The target is an archaeal SprT-like domain-containing protein, or possibly a single domain of it. The site is built from an N-terminal helix, a central loop with the helices on either side of it, and part of a later helix. It offers a mix of aromatic, aliphatic and acidic side chains, along with exposed backbone.

Target sequence: MVSTIDYDKYLAKKAASLIRENFQERGVTNLLVVKWGGKWARKLGHIKPLKNNKNSDVEFGSIIEINSLLKDIEVPEYVLDYVLMHELTHYFQGFGSNHERKAKHPHRGGLVDKEIERLGWAEIMKNSEKWLKQNWPKILEKNGKSIYVKPRKFKRKKIKLIKLFDWF

Starting nanobody: QVQLVESGGGLVQPGRSLRLSCAASGYTVGFNSQAWYRQAPGKQRELVASIDLYGSTDYADSVKGRFTISRDNGKNTVYLQMNSLKPEDTAVYYCNVPRRDYWGQGTQVTVSS

Structure prediction before any mutation:
């Protein structure tokens, strides 16, 4: 018997629900594809244009790719929801999409985090970051990967855990 | 290894109640959406109820107001409380984890006078 689980279809449905619930008055204005991406040690997701945009920033489509390690059943579903919300927030702030760009750089000034907090997701974000800090190394080990910062021979201040992960 | 074991089915008269249980192992119930499906003889499997990790529930129109999905995270168990049972509710009931398409073996519910 062949399993027919369509993991991209599940992810796209979840993204559509999140858009409906949190971004109601903003339209999806190009072809938006949401799918599973690679197994990345330091990145949870990203958004990029689907193809070369020959017009001034009007893009045929956008693609959100989510780290496929987040399929692991031990990863709480709220972590997946948070990662999707983060990429959708980028989309509606004009990063990798045809929406008006709200800033020169996508992560400058905490614009994504502030928007996630404004949308009422502050506690889910906090819980997701806590879970990832505590458990992501275990997920990586299950998949033959690791994440760590080697000590330098000169003593340095400890790198904050948030800066050890390029979550997005 | 993920296991889902349904129990609580049986033969009951119309108007009576049953409570189905789904004991889960190999994953955490509280971190995942859960669902109950049913399949009557000769019919396709249909969604009965779902609960997300935030406590939001959804129900098939045919069971709204009569059935309640819930979970006990301490027991790693999902429940389906079925009240005011009708002959149309006769089916095998399955516990499901939609995210990874995990299924139990099913438990038979027969509503007959």

Residues are numbered sequentially along each chain, not by an antibody scheme. All structures and binding effects here are computed rather than measured, so they may be mistaken.

The nanobody begins with all three of its binding loops on the target. CDR1 lies along the stretch from target Ile73 to Tyr78, CDR2 reaches from Glu77 to Asp81 and Ile124, and CDR3 spans the central loop and the N-terminal helix. Each step mutates the best design so far and is compared with it.

## Step 1: Tyr54Thr

With Tyr54Thr in CDR2, the nanobody is far less likely to bind, by the model. The tyrosine lies against target Tyr78, Asp81 and Ile124 and hydrogen bonds to Asp81, whereas the threonine variant cannot be placed reliably on the target. Threonine keeps a hydroxyl but probably lacks the reach and broad surface of the ring. Tyr54 stays.

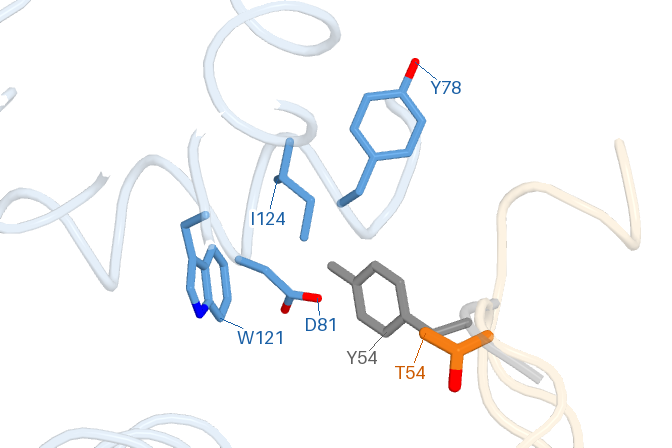
Tyr54Thr beside target Tyr78, Asp81, Trp121 and Ile124, with the old side chain gray, the new one orange and target residues blue. These views use one predicted model apiece and draw its polar contacts as dashes; the text follows the consensus of the predictions, so the two can differ.

## Step 2: Phe31Ile

Phe31Ile, in CDR1, lowers computed binding. Isoleucine preserves the backbone hydrogen bond with target Glu77 and the contact with Pro76, but misses Tyr78. Elsewhere, binder Arg100 loses its hold on target Tyr7 and settles against Lys71. Both residues at position 31 are hydrophobic, so the size and flat shape of the ring seem to matter. The phenylalanine is retained.

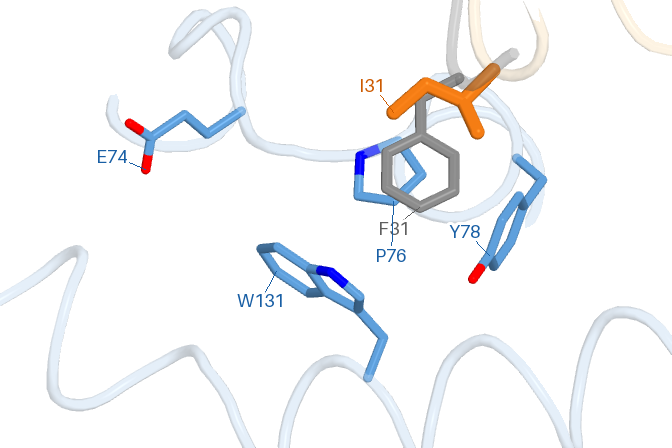
Phe31Ile with target Glu74, Pro76, Tyr78 and Trp131.

## Step 3: Ser33Glu and Asp101Val

Combining Ser33Glu in CDR1 with Asp101Val in CDR3 is expected to give a much weaker binder. Ser33 hydrogen bonds to target Glu77 through both backbone and side chain, and Asp101 rests on target Ile5. After the change, no dependable bound arrangement emerges. Bringing an acid up to Glu77 is a plausible cause, but the two effects cannot be separated. Both mutations are dropped.

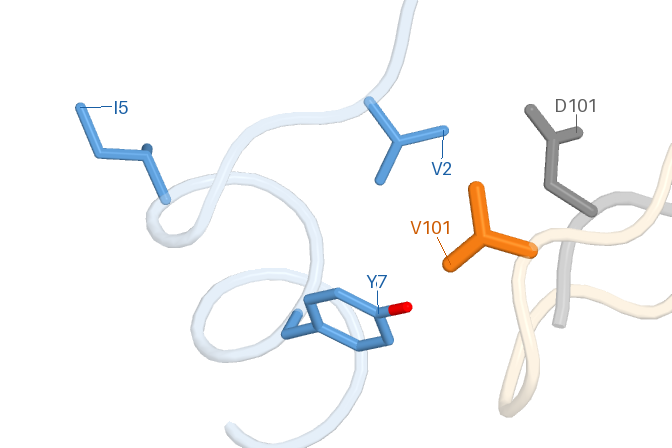
Asp101Val with target Val2, Ile5 and Tyr7.

## Step 4: Leu53Asn

Leu53Asn in CDR2 scores above the starting design. Leucine touches target Glu77 and Tyr78, while asparagine touches only Glu77, so added contact does not explain the gain. A bulky hydrophobic side chain may simply fit poorly beside this acidic surface. This becomes the best design so far.

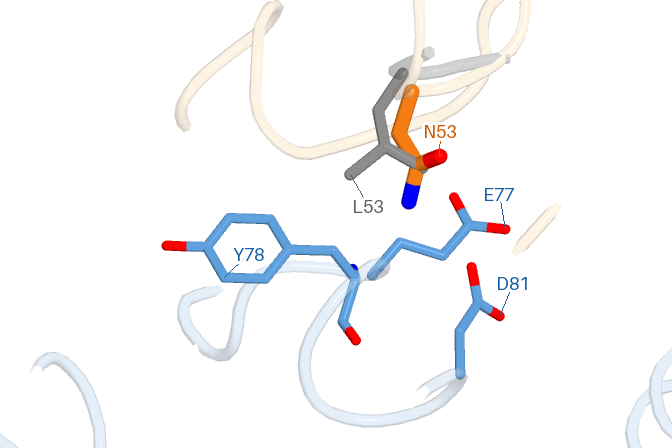
Leu53Asn with target Glu77, Tyr78 and Asp81.

## Step 5: Asn53Pro

Asn53Pro leaves computed binding about level. Proline sits against target Glu77 just as asparagine does, although it has no amide side chain. This suggests that the previous gain owes more to removing leucine than to adding polarity. Asn53 remains.

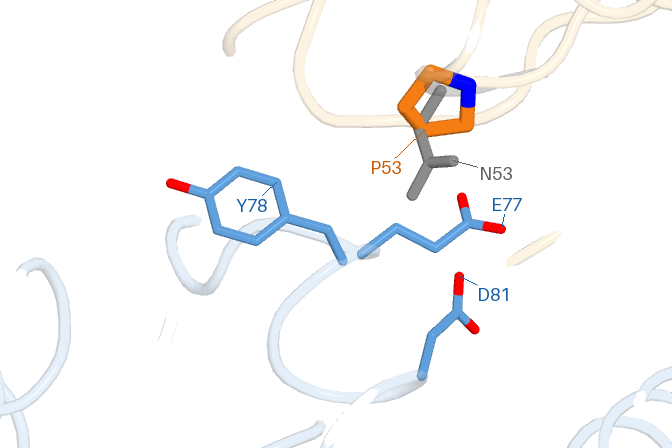
Asn53Pro with target Glu77, Tyr78 and Asp81.

## Step 6: Asn32His and Arg100Gly

With Asn32His in CDR1 and Arg100Gly in CDR3, computed binding goes up. Asn32 only leans on target Ile73, whereas histidine also hydrogen bonds to its backbone and reaches Pro76. Glycine merely grazes target Tyr7, giving up the arginine's hydrogen bonds to Tyr7 and the Lys71 backbone and its packing on Tyr7 and Ile73.

Meanwhile, binder Asn53 gains a hydrogen bond to target Asp81, and binder Arg99 meets target Leu80. The histidine may fit the target loop better, the glycine may let CDR3 settle, or both. Neither can be credited alone, and the pair is carried forward.

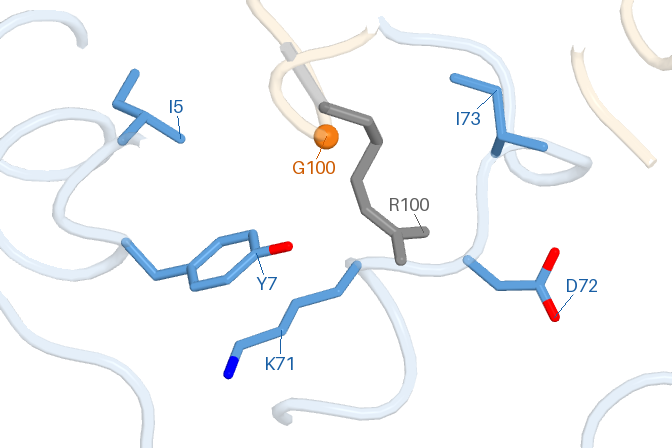
Arg100Gly with target Ile5, Tyr7, Lys71, Asp72 and Ile73.

## Step 7: Gly100Met

The Gly100Met variant scores far below the best design so far. Where glycine hardly meets the target, methionine presses on Lys71, Asp72 and Ile73. However, binder His32 loses target Pro76, and binder Asn53 loses its bond to Asp81. Filling this space appears to disturb the fit of the other loops, so glycine is kept.

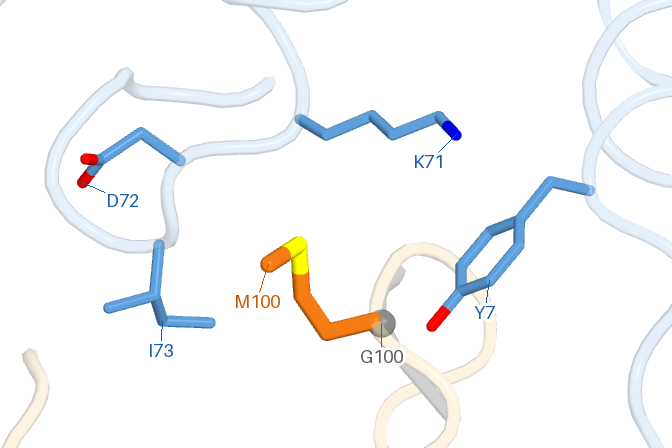
Gly100Met with target Tyr7, Lys71, Asp72 and Ile73.

## Step 8: Ser33Leu

Ser33Leu makes binding much less likely, by the model. Both the backbone and side-chain hydrogen bonds to target Glu77 vanish, and leucine only brushes that residue. Binder Arg99 picks up a salt bridge with Glu77 and a contact with Ile73, which evidently do not compensate. Leucine has no hydroxyl and is probably too large to let the backbone approach the carboxylate. Ser33 stays.

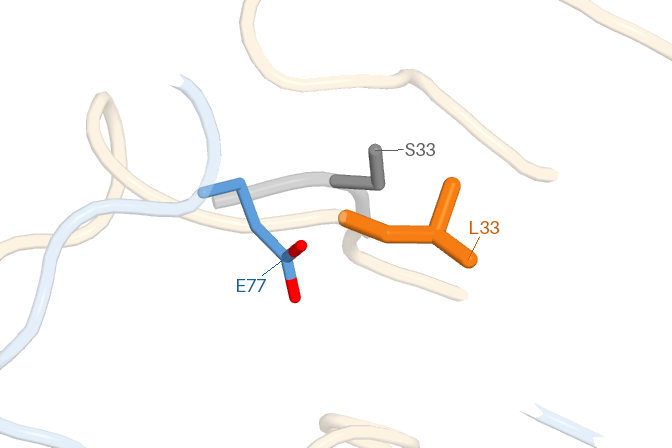
Ser33Leu with target Glu77.

## Step 9: His32Asp

Computed binding falls sharply with His32Asp. The histidine's hydrogen bond to the target Ile73 backbone and its packing on Ile73 and Pro76 give way to a negative charge close to Glu77. CDR3 contacts shift too: Pro98 meets target Tyr10, and Arg99 trades Leu80 for Glu77. Repulsion and lost contacts probably both contribute, and the histidine is retained.

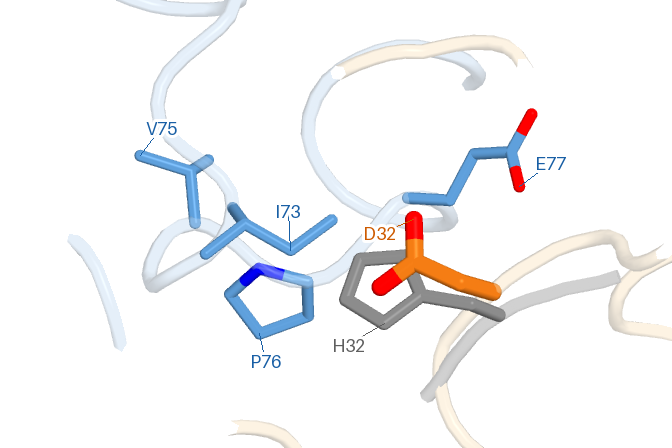
His32Asp with target Ile73, Val75, Pro76 and Glu77.

## Step 10: Asp101Phe

Asp101Phe in CDR3 is expected to make a stronger binder. In the best design so far, the aspartate touches target Thr4 and Ile5. Phenylalanine instead lies against Val2, Asp6, Tyr7 and Tyr10, at and just before the N-terminal helix. A ring likely suits this largely aromatic and aliphatic patch better than a small acid does. Although binder Arg99 loses target Leu80, the mutation is carried forward.

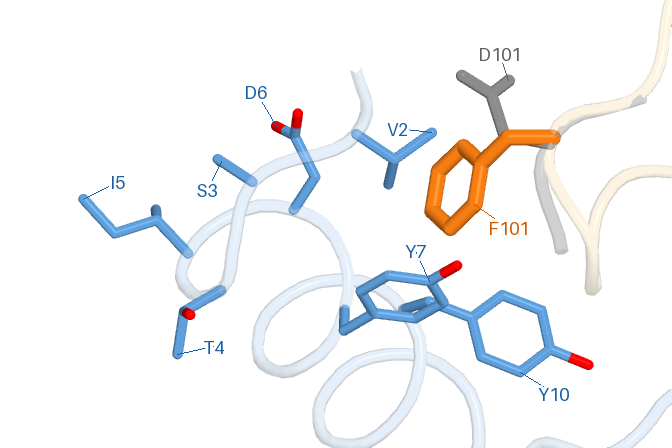
Asp101Phe with target Val2, Ser3, Thr4, Ile5, Asp6, Tyr7 and Tyr10.

## Step 11: Gly100Ala

Gly100Ala scores below the Phe101 design it is made from. Glycine has no consistent target contact here, and alanine adds one with Ile73. As with methionine, the extra contact comes at a net cost. Since even a methyl group is unfavorable, CDR3 may need the close approach or backbone freedom that glycine allows. Gly100 remains.

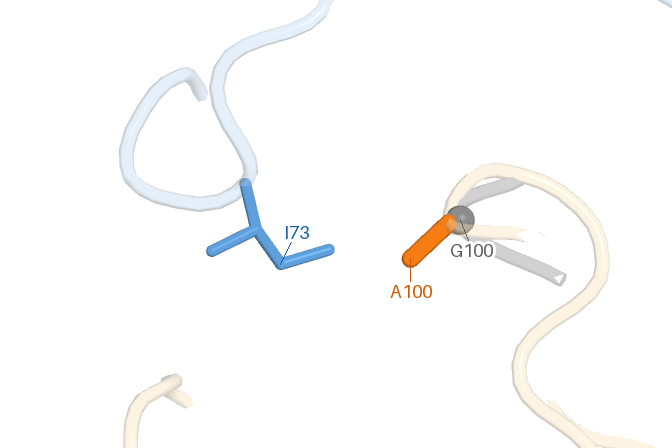
Gly100Ala with target Ile73.

## Step 12: Phe31Ile and Pro98Asp

Pairing Phe31Ile in CDR1 with Pro98Asp in CDR3 gives a much weaker predicted binder. Isoleucine again keeps target Pro76 and the backbone bond with Glu77 but loses Tyr78. Aspartate packs against target Tyr10, which proline only skims, and binder Val2 gains a contact with target Ile73. Step 2 suggests that the missing ring contributes, though this pair alone cannot apportion the loss. Neither mutation is kept.

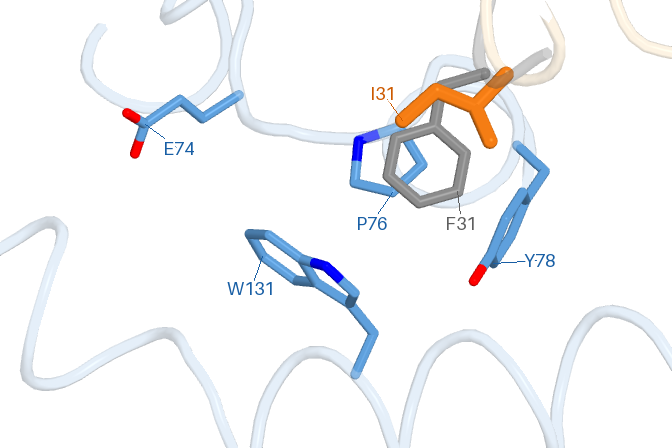
Phe31Ile with target Glu74, Pro76, Tyr78 and Trp131.

## Step 13: Pro98Asp

On its own, Pro98Asp brings computed binding down. The drop is smaller than for the pair, consistent with each mutation carrying a cost. Aspartate again makes fuller contact with target Tyr10 than proline does, so the contacts do not account for the result. Proline may help by restraining the shape of CDR3, and it stays.

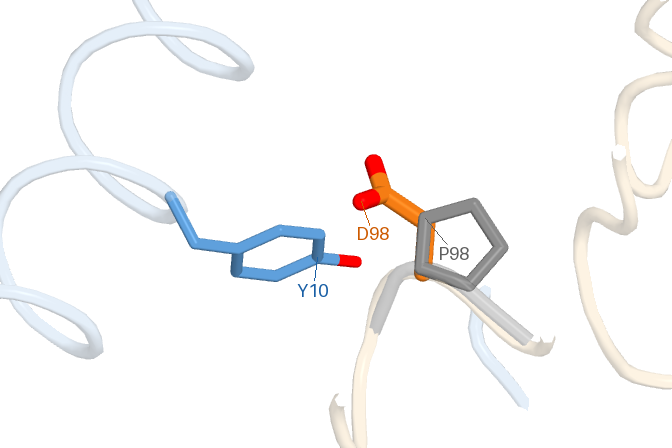
Pro98Asp with target Tyr10.

## Step 14: Asn53Ala

The Asn53Ala variant is about as likely to bind as the best design so far, by the model. Alanine still touches target Glu77 but cannot form the asparagine's hydrogen bond to Asp81, so that bond seems to add little. Asparagine, proline and alanine are all more compact than leucine, which may be what counts here. With no clear gain, Asn53 is kept.

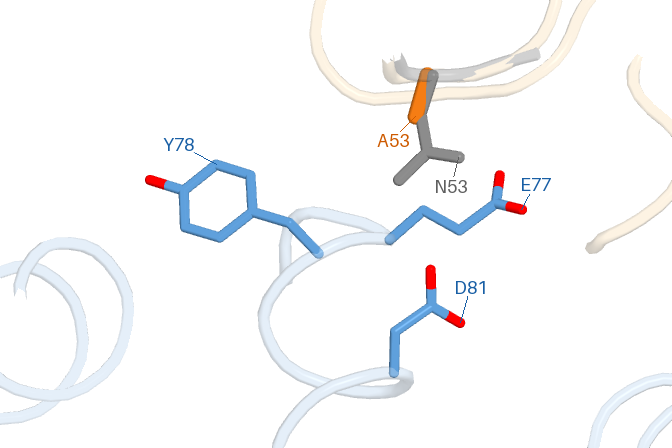
Asn53Ala with target Glu77, Tyr78 and Asp81.

## Step 15: Pro98Val

Pro98Val is expected to weaken binding. Valine rests more fully on target Tyr10 than proline does, while binder Asn53 loses its apparently dispensable bond to Asp81. An acidic and a hydrophobic replacement both fall short, which points toward proline's backbone constraint as the useful feature. Pro98 is retained.

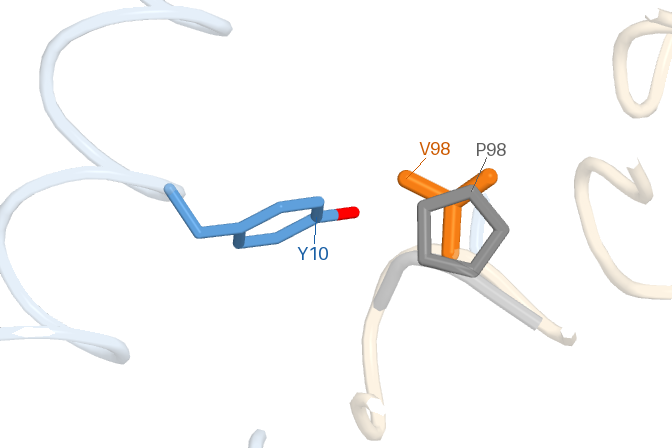
Pro98Val with target Tyr10.

## Step 16: Ser33Thr

Ser33Thr makes little difference to computed binding. Threonine reproduces the serine's backbone and side-chain hydrogen bonds to target Glu77, although binder Asn53 again lets go of Asp81. Set beside the leucine result, this suggests that a small hydroxyl-bearing residue is what suits the position. Serine stays in place.

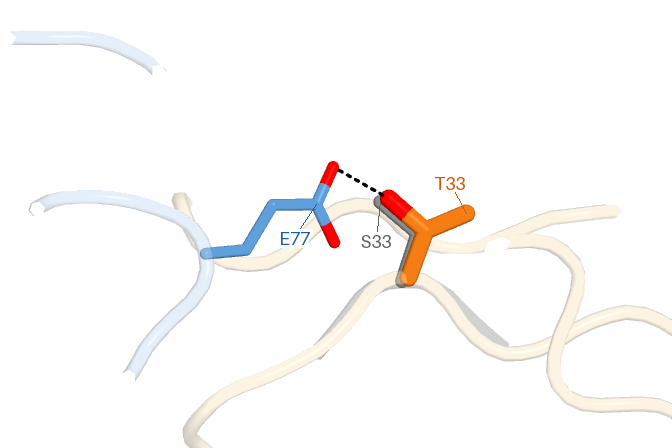
Ser33Thr with target Glu77.

## What the target wants

The best design overall comes from step 10 and carries Asn32His, Leu53Asn, Arg100Gly and Asp101Phe. It is expected to be a much stronger binder than the starting nanobody, and its interface is modelled with confidence.

Final nanobody: QVQLVESGGGLVQPGRSLRLSCAASGYTVGFHSQAWYRQAPGKQRELVASIDNYGSTDYADSVKGRFTISRDNGKNTVYLQMNSLKPEDTAVYYCNVPRGFYWGQGTQVTVSS

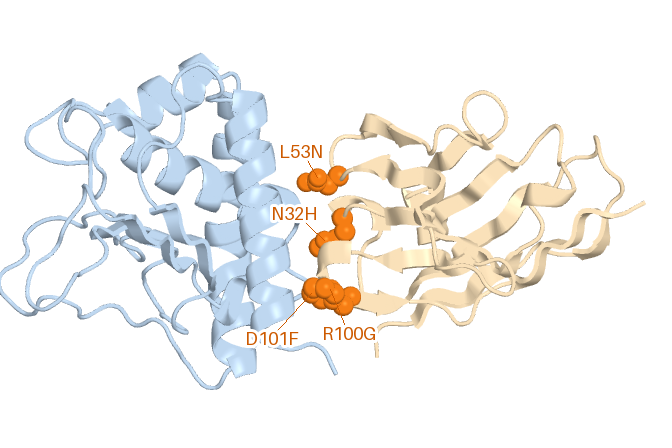
The whole final complex, with the target pale blue, the binder pale orange and the side chains that differ from the start as orange spheres.

The predictions favor aromatic rings at three places on the binder: Phe31 over target Pro76 and Tyr78, Tyr54 against Tyr78, Asp81 and Ile124, and Phe101 beside Val2, Tyr7 and Tyr10. Near target Glu77 they favor well-placed hydrogen bonds, with serine or threonine at binder position 33 engaging the acid and His32 reaching the Ile73 backbone. Binder Tyr27 and Tyr102 also cover Ile73, and Arg99 bonds to the backbone of target Leu70 and Val75, but these three are untested by mutation.

Other positions seem to matter through fit and loop shape. The model prefers proline at 98, glycine at 100 and a compact residue at 53. It disfavors shrinking the rings at 31 and 54, placing an acid near target Glu77, putting a bulky hydrophobic residue at 33 or 53, and replacing Pro98 or Gly100 merely to touch more of the target.